# Mutating a minibinder against a Staphylococcus massiliensis ABC transporter ATP-binding protein

The target is an ABC transporter ATP-binding protein from Staphylococcus massiliensis, or possibly one domain of it.

Target sequence: MIKINHFTKIFNQRVLFHMLNMEITQGDFYIIRGASGSGKTTLINMLGLIEFPDSGTYTFEGEFINTRKQILNIKRKHFAYIYQNYGLLKNKTVQQNLALPLNVKYKDTQLMSDALETVGMSQAILKQKVVSLSGGEQQRIAIARALIKESTVIFADEPTGNLDEKTSDHIIDIFRDLNKRGKTIIMVTHDPKYFNIGTREYTINQTSCDATLN

Starting binder sequence: MSEEDKEKKKLLKKEVKKLEKSVKKQMKKSPSKKGIKQLETIKILKKLAEDFDADGAVAKIVAVKESQ

Here is the predicted structure of the unmutated complex.
Amino acid sequence: MIKINHFTKIFNQRVLFHMLNMEITQGDFYIIRGASGSGKTTLINMLGLIEFPDSGTYTFEGEFINTRKQILNIKRKHFAYIYQNYGLLKNKTVQQNLALPLNVKYKDTQLMSDALETVGMSQAILKQKVVSLSGGEQQRIAIARALIKESTVIFADEPTGNLDEKTSDHIIDIFRDLNKRGKTIIMVTHDPKYFNIGTREYTINQTSCDATLN
Amino acid sequence: MSEEDKEKKKLLKKEVKKLEKSVKKQMKKSPSKKGIKQLETIKILKKLAEDFDADGAVAKIVAVKESQ
């Protein structure tokens, strides 16, 4: 599904990755792990076409990706992103946040209700402002927004990093259920509890040379 | 692009511009490494808003606001 070859990334005169090779297969639950500051966010952003390497090649479904038009089409059709800070406008309603993606209408309330049910939330919450919700509820709303988009690949950057252990387990169970439904999950975490929950894993060392030898 | 989508894109661009002004004002008053990082995030934000990557744009808006 996603293949990167010879990715080199330099940030502030520091080599984050050198000649990195990685492959994501459709239906993977791919866990990226490493220490704080190891480049986990940079790596998942490059895999998600949000950031770009200084050199190397990217293929999606067997095709080289190198134009802005290709990148936009893939992101709009195939990719969704889940963040540690939930990525919600806190002084807006749940409904307003769910309607943010391209081609989603504010009045698509049946579509929103179905997505909310999938993440264990009632449609009664649609008119509530996000600021009034718990962190676990906010993350479920963010996941529901990804479902409304009908993306095939979900990038999750520390999706439980601001949650207590019980709430974190519930959020991870949602990702497991989505993966069982055929979604490809790429998740960054520093929490050892979740290092072995996926189908594949990659551990970042501080230099990409060690990564390419593994 | 629908009229509703145009309004959402305009909202995102307005939020990014407002955030940039706030960070630049803070950096004039008290330069910091945190402010440099915030300005780098804002560069990414401008691209995300132009591409109408709403999920990515909002997440980074929230990250910058929470770091202030």

All structures and effects on binding described here come from computation, not experiment.

1. How does a binder with Val58Tyr and Ala59Leu compare with the starting design? It is predicted to underperform. In the binder's third helix, Val58 lies against the target's Gly87, Leu88 and Leu89. Tyrosine keeps Leu89 and reaches Leu100 but gives up the other two. Leu59 still meets the target's Tyr83 but loses a backbone hydrogen bond to Asn85. The larger pair may seat the helix less snugly.

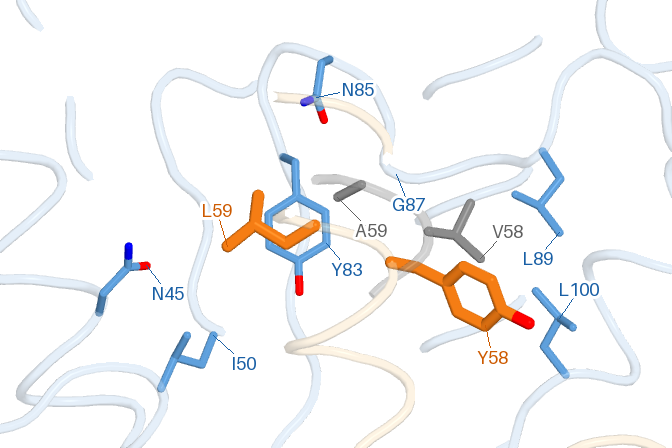
Val58Tyr and Ala59Leu near the target's Tyr83, Asn85, Gly87, Leu89 and Leu100, with old side chains gray, new ones orange and target residues blue. Throughout, dashed lines are the polar contacts of just the one model drawn; the discussion ignores those that don't recur across predictions.

2. With Ser2Arg, Glu4Arg and Asp55Asn, is binding tightened or loosened? Greatly loosened, by the prediction, and the binder cannot be placed reliably. Ser2 had no lasting contact, Glu4 in the first helix met the target's Lys105 and Tyr106, and Asp55 in the third grazed its Arg145 and Lys149. All three mutations make the binder more positive, which may suit those basic neighbors poorly.

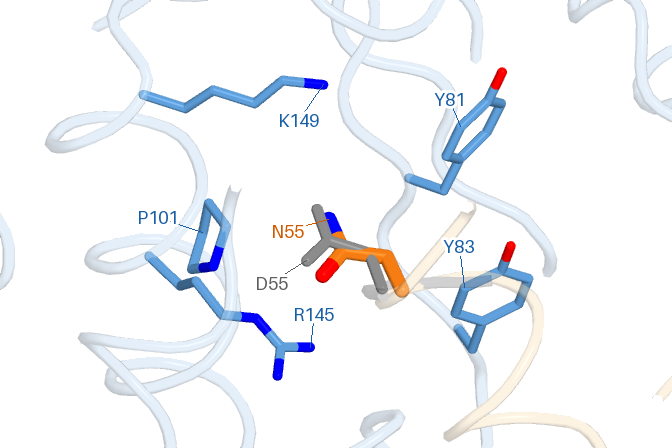
Asp55Asn with the target's Tyr81, Tyr83, Pro101, Arg145 and Lys149.

3. Is the variant with Asp53Ser, Val58Thr and Glu66Ile predicted to be an improvement? No, it is a large step backward, with no dependable binding arrangement. The binder's Asp53, in a loop, and Glu66, in the third helix, formed salt bridges with the target's Lys75 and Lys90, which neutral replacements cannot do. Threonine also brings a hydroxyl to a largely nonpolar patch. Any of these could contribute.

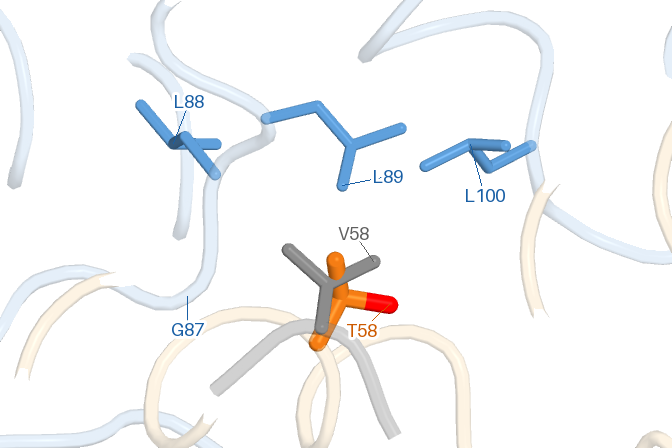
Val58Thr with the target's Gly87, Leu88, Leu89 and Leu100.

4. Does combining Glu4Gln, Val58Tyr and Ala59Leu cost anything? Yes, much predicted binding is lost, and the binder's placement becomes uncertain. Only Glu4Gln separates this from the first variant, which fell less far. Glutamine has nearly the shape of glutamate, so the negative charge beside the target's Lys105 probably matters.

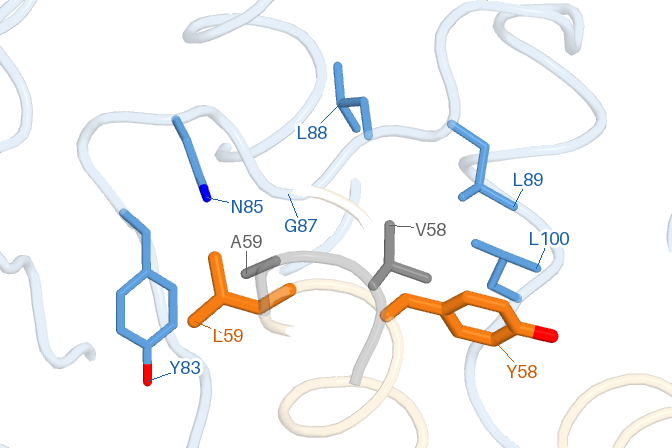
Val58Tyr and Ala59Leu with the target's Tyr83, Asn85, Gly87, Leu88, Leu89 and Leu100.

5. How do Gly56Gln, Val58Leu and Ala63Asn fare against the starting design? They are predicted to outperform it by a wide margin. Gly56 and Ala63 hardly reached the target, whereas Gln56 rests on its Ile50 and Asn63 hydrogen-bonds to its Asn85. Leu58 trades the target's Leu88 for Leu100 while keeping Gly87 and Leu89. Elsewhere, the binder's Lys8 settles against Ala99, Glu15 meets Leu89, and Asp55 bonds to the Tyr81 backbone. The third helix seems to fit more fully, though no single mutation can take the credit. All three carry forward in the best design so far.

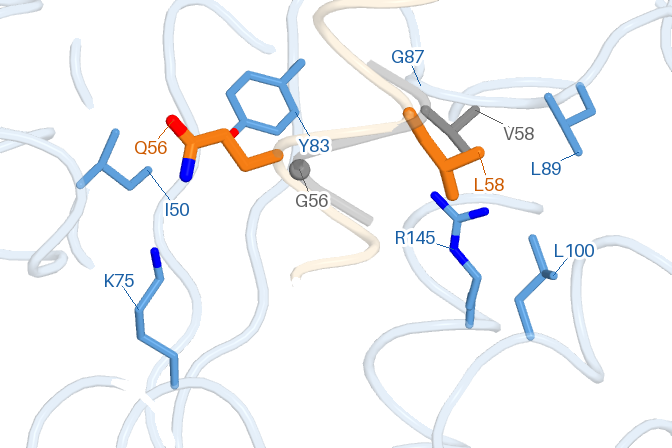
Val58Leu and Gly56Gln with the target's Ile50, Tyr83, Gly87, Leu89 and Leu100.

6. Do Glu4Gln and Leu58His tighten or loosen binding? They loosen it sharply in the model. Gln4 lets go of the target's Lys105 and Tyr106, while His58 keeps Leu100 but leaves Gly87 and Leu89. The contacts just gained by the binder's Lys8, Glu15 and Asp55 also vanish. A polar ring is probably a poor substitute for leucine among the target's leucines.

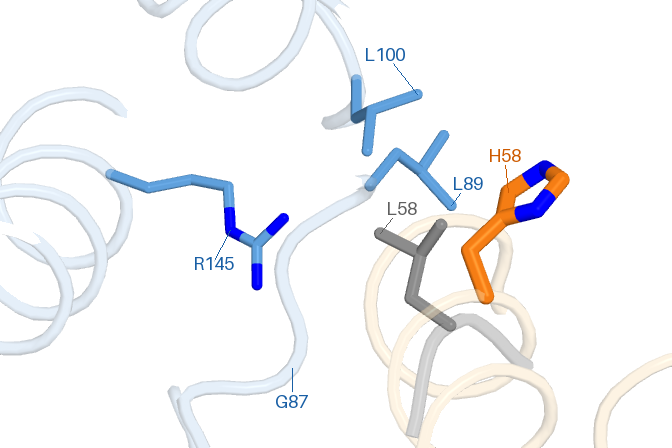
Leu58His with the target's Gly87, Leu89 and Leu100.

7. Would Leu11Val, Phe52Glu and Asp55Glu improve on the best design so far? No, the prediction is a large step backward. Position 11, in the first helix, remains marginal to the interface. Glu55 preserves aspartate's contacts with the target's Tyr81 and its salt bridge to Lys149. Glu52 still touches the target's Leu102, but a charge there plausibly serves less well than an aromatic ring. The binder's Asp5 also loses its bond to the Asn103 backbone, and Leu58 leaves Gly87.

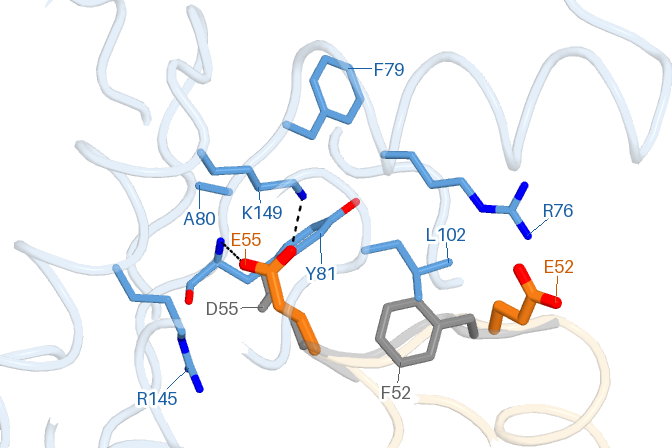
Asp55Glu and Phe52Glu with the target's Arg76, Tyr81, Leu102 and Lys149.

8. Is there a price for Glu4Met and Lys8Tyr? Yes, predicted binding weakens. Lys8, in the first helix, hydrogen-bonds to the backbone of the target's Ala99, Pro101 and Val104, a job suited to an amino group on a flexible chain. Tyrosine merely leans on Pro101. Met4 touches the target's Leu102 and Lys105 but drops the bond to Tyr106, and the binder's Asp5 loses Leu102 and Asn103. New nonpolar contacts apparently fail to repay the lost hydrogen bonds.

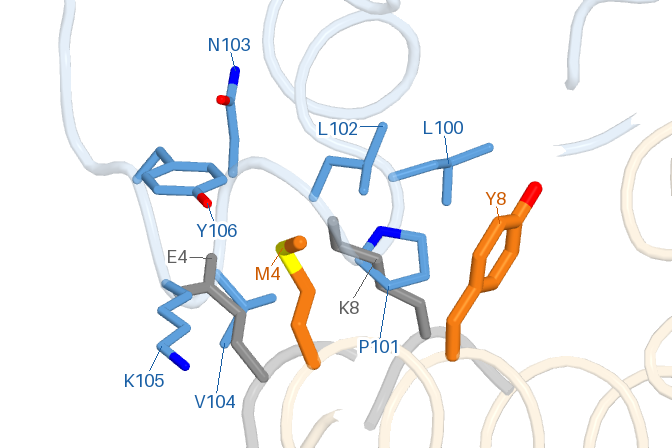
Lys8Tyr and Glu4Met with the target's loop from Leu100 to Tyr106.

9. How do Lys9Leu and Ala59His measure up to the best design so far? They are predicted to outperform it. His59 keeps alanine's contact with the target's Tyr83 and its backbone bond to Asn85, and adds a side-chain hydrogen bond to Asn85. Position 9, in the first helix, makes no persistent contact before or after. The new bond is the visible explanation, although the mutations are not tested separately. Both carry forward in the new best design so far.

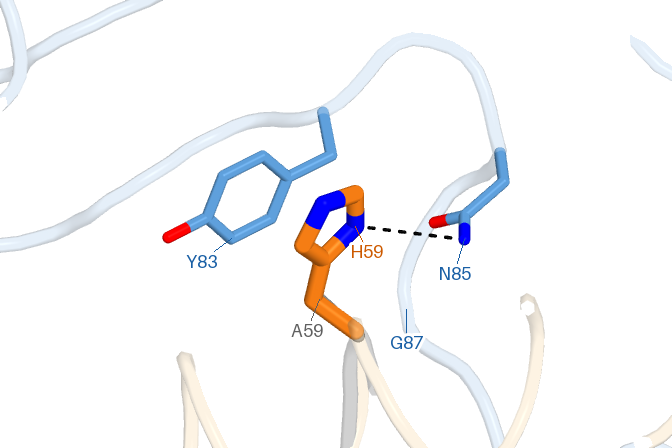
Ala59His with the target's Tyr83, Asn85 and Gly87.

10. With Lys47Glu, His59Gly and Lys65Gln, is binding tighter or looser? Seemingly neither, in the model. Gly59 retains only the backbone bond to the target's Asn85. Glu47, in the second helix, removes a positive charge near the target's Arg68 without forming a contact, and position 65 stays clear of the target. Relieved repulsion may offset the lost histidine contacts, or those contacts may matter little. These mutations are not kept.

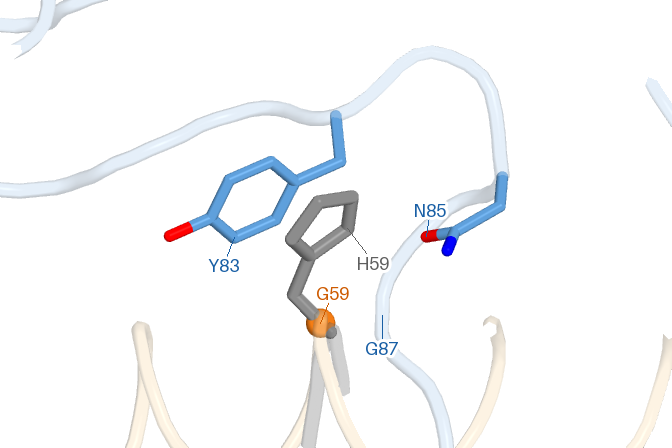
His59Gly with the target's Tyr83, Asn85 and Gly87.

11. Do Glu15Lys, Lys47Leu and Val62Ala add up to a predicted improvement? No, to a large setback. In the third helix, Val62 covered the target's Asn85 and Gly87, while alanine only brushes Asn85. Lys15 still touches the target's Leu89 but reverses a charge near its Lys92. The binder's Glu66 loses its salt bridge to Lys90, though Asp55 gains one to Arg145. Leu47 ends the repulsion with Arg68, but any benefit is apparently outweighed.

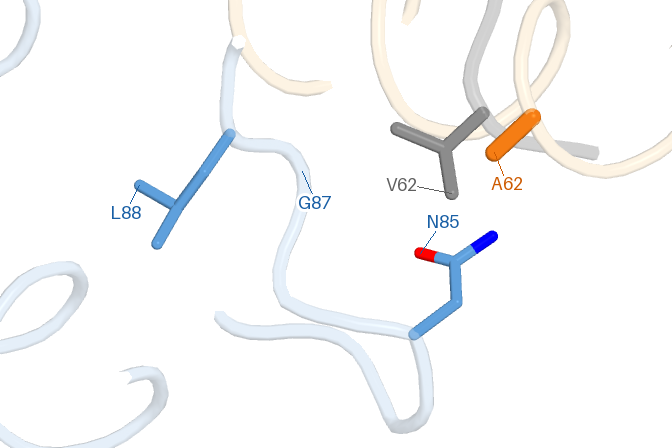
Val62Ala with the target's Asn85, Gly87 and Leu88.

12. Do Lys47Leu and Asp53Asn cost any binding? Yes, a loss is predicted. Leu47 again removes the charge near the target's Arg68 and makes no lasting contact. Asn53 turns the salt bridge with the target's Lys75 into a neutral hydrogen bond. That weaker pairing is the likelier cause, and a new contact between the binder's Gln56 and the target's Tyr81 does not make up the deficit.

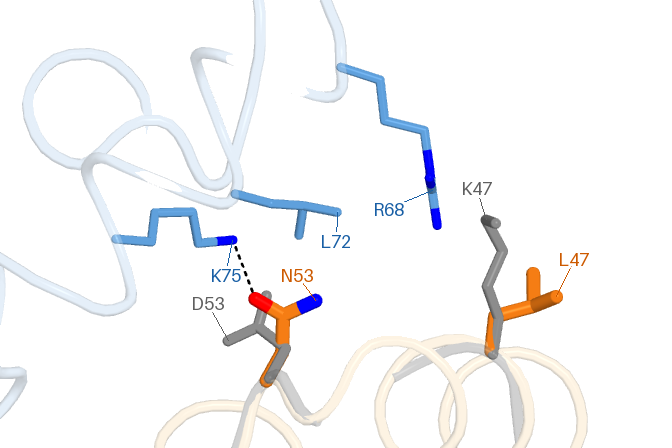
Asp53Asn and Lys47Leu with the target's Arg68, Leu72 and Lys75.

13. Where do Phe52Gly and Lys65Gln stand against the best design so far? They are expected to underperform it. Glycine removes the ring that covered the target's Leu102, and Gln65 only skims its Leu89. The binder's Lys8 and Leu9 now meet Leu102, but its Glu15, Asp51 and Asp55 each lose a contact. Since Lys65Gln also appeared in the evenly matched tenth variant, suspicion falls on the missing ring and a more flexible loop.

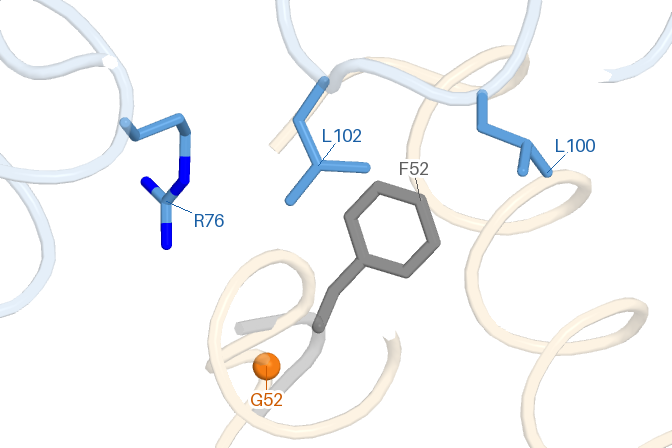
Phe52Gly with the target's Arg76, Leu100 and Leu102.

14. Is binding tightened or loosened by Lys8Gln, Lys47Glu and Asn63Ser? Much loosened, the prediction says. Ser63 still hydrogen-bonds to the target's Asn85, and Glu47 makes no steady contact. Gln8, however, keeps only Ala99 among lysine's backbone partners, and the neighboring Glu4 and Asp5 lose their bonds to the target's Tyr106 and Asn103. New salt bridges to its Lys105 and Lys92 do not rescue the variant, suggesting that Lys8 organizes this end of the interface.

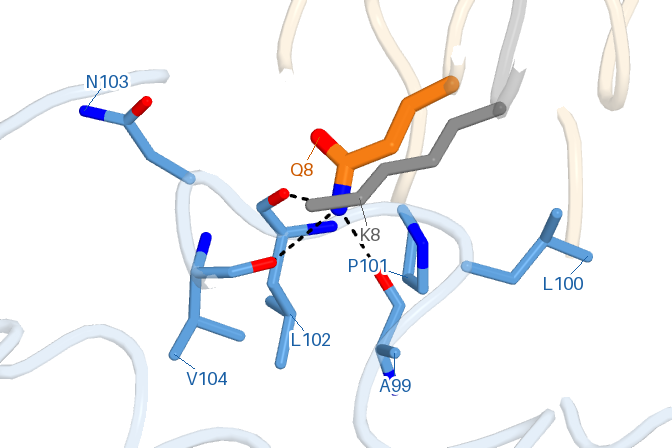
Lys8Gln with the target's loop from Ala99 to Val104.

15. Are Glu4Trp, Glu15Trp and Asn63Arg predicted to improve the binder? No, they set it far back. Trp4 rests on the target's Val104 instead of engaging Lys105 and Tyr106, and Arg63 abandons the hydrogen bond to Asn85. Trp15 spreads from the target's Leu89 onto Lys92 and Leu100, but the binder's Asp5 loses Leu102 and Asn103. Added bulk seems a poor trade for well-placed polar groups.

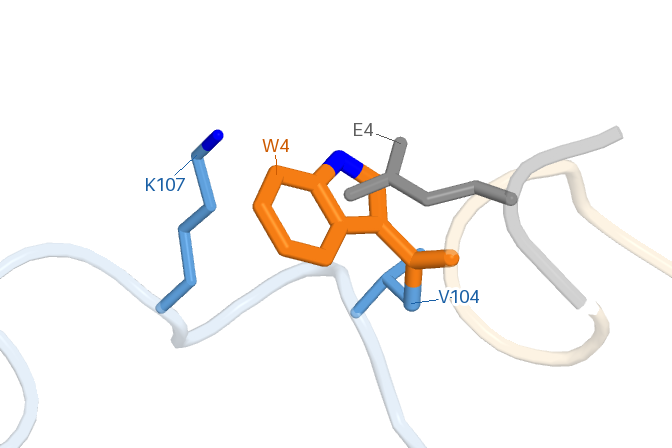
Glu4Trp with the target's Val104 and Lys107, the old binder laid onto the new pose.

16. Do Met1Ile, Glu4Lys and Lys8Glu carry a cost? Yes, a heavy one in predicted binding, and the binder shifts on the target. Ile1 loses a faint contact with the target's Leu102, and Lys4 scarcely reaches its Lys105. Glu8 cannot donate lysine's hydrogen bonds and pairs with the target's Arg76 instead. The binder's Asp5 and Phe52 both leave Leu102. Swapping the two charges preserves their sum, so their placement appears to be what counts.

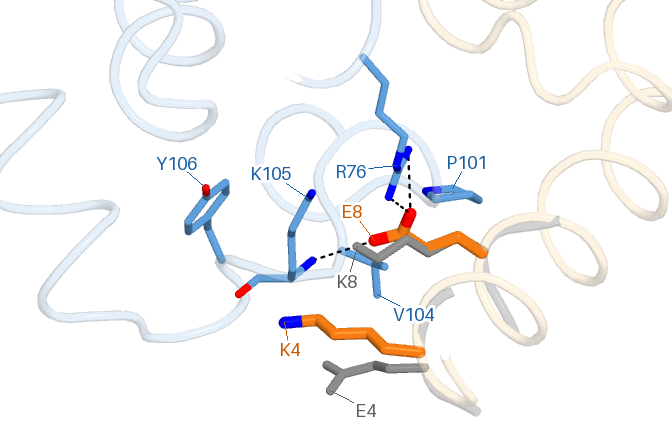
Lys8Glu and Glu4Lys with the target's Arg76, Pro101, Val104, Lys105 and Tyr106, the old binder laid onto the new pose.

The best design overall is the ninth variant, carrying Lys9Leu, Gly56Gln, Val58Leu, Ala59His and Ala63Asn. It is predicted to bind far better than the starting design, with a confidently modelled interface.

Final binder sequence: MSEEDKEKLKLLKKEVKKLEKSVKKQMKKSPSKKGIKQLETIKILKKLAEDFDADQALHKIVNVKESQ

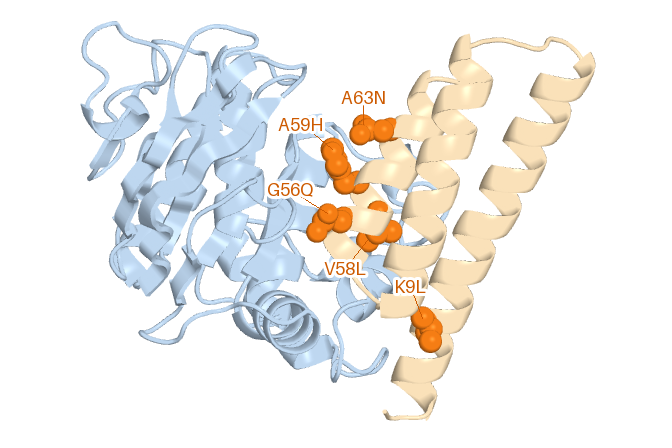
The whole final complex, with the target pale blue, the binder pale orange and side chains that differ from the start as orange spheres.

What does this target want from a binder? In the first helix, the predictions favor Glu4, Asp5 and Lys8, which hydrogen-bond to the backbone of the target's Ala99 to Tyr106 stretch. Every variant that replaces Glu4 or Lys8 fares worse. In the middle of the binder, they favor an aromatic Phe52 against the target's Leu102, with acidic residues at 51, 53 and 55 facing its Arg68, Lys75 and Lys149.

In the third helix, they favor aliphatic Leu58 and Val62 along the target's Asn85 to Leu89 loop, Gln56 reaching its Ile50, and Glu66 pairing with its Lys90. Hydrogen-bonding side chains at 59 and 63 suit the target's Asn85, though His59 appears dispensable in at least one combination.

Because the mutations come in groups, these preferences are inferences. The predictions argue against neutralizing or reversing the binder's paired charges, placing polar or aromatic side chains at 58, shrinking 52 or 62, and trading backbone hydrogen bonds for bulk.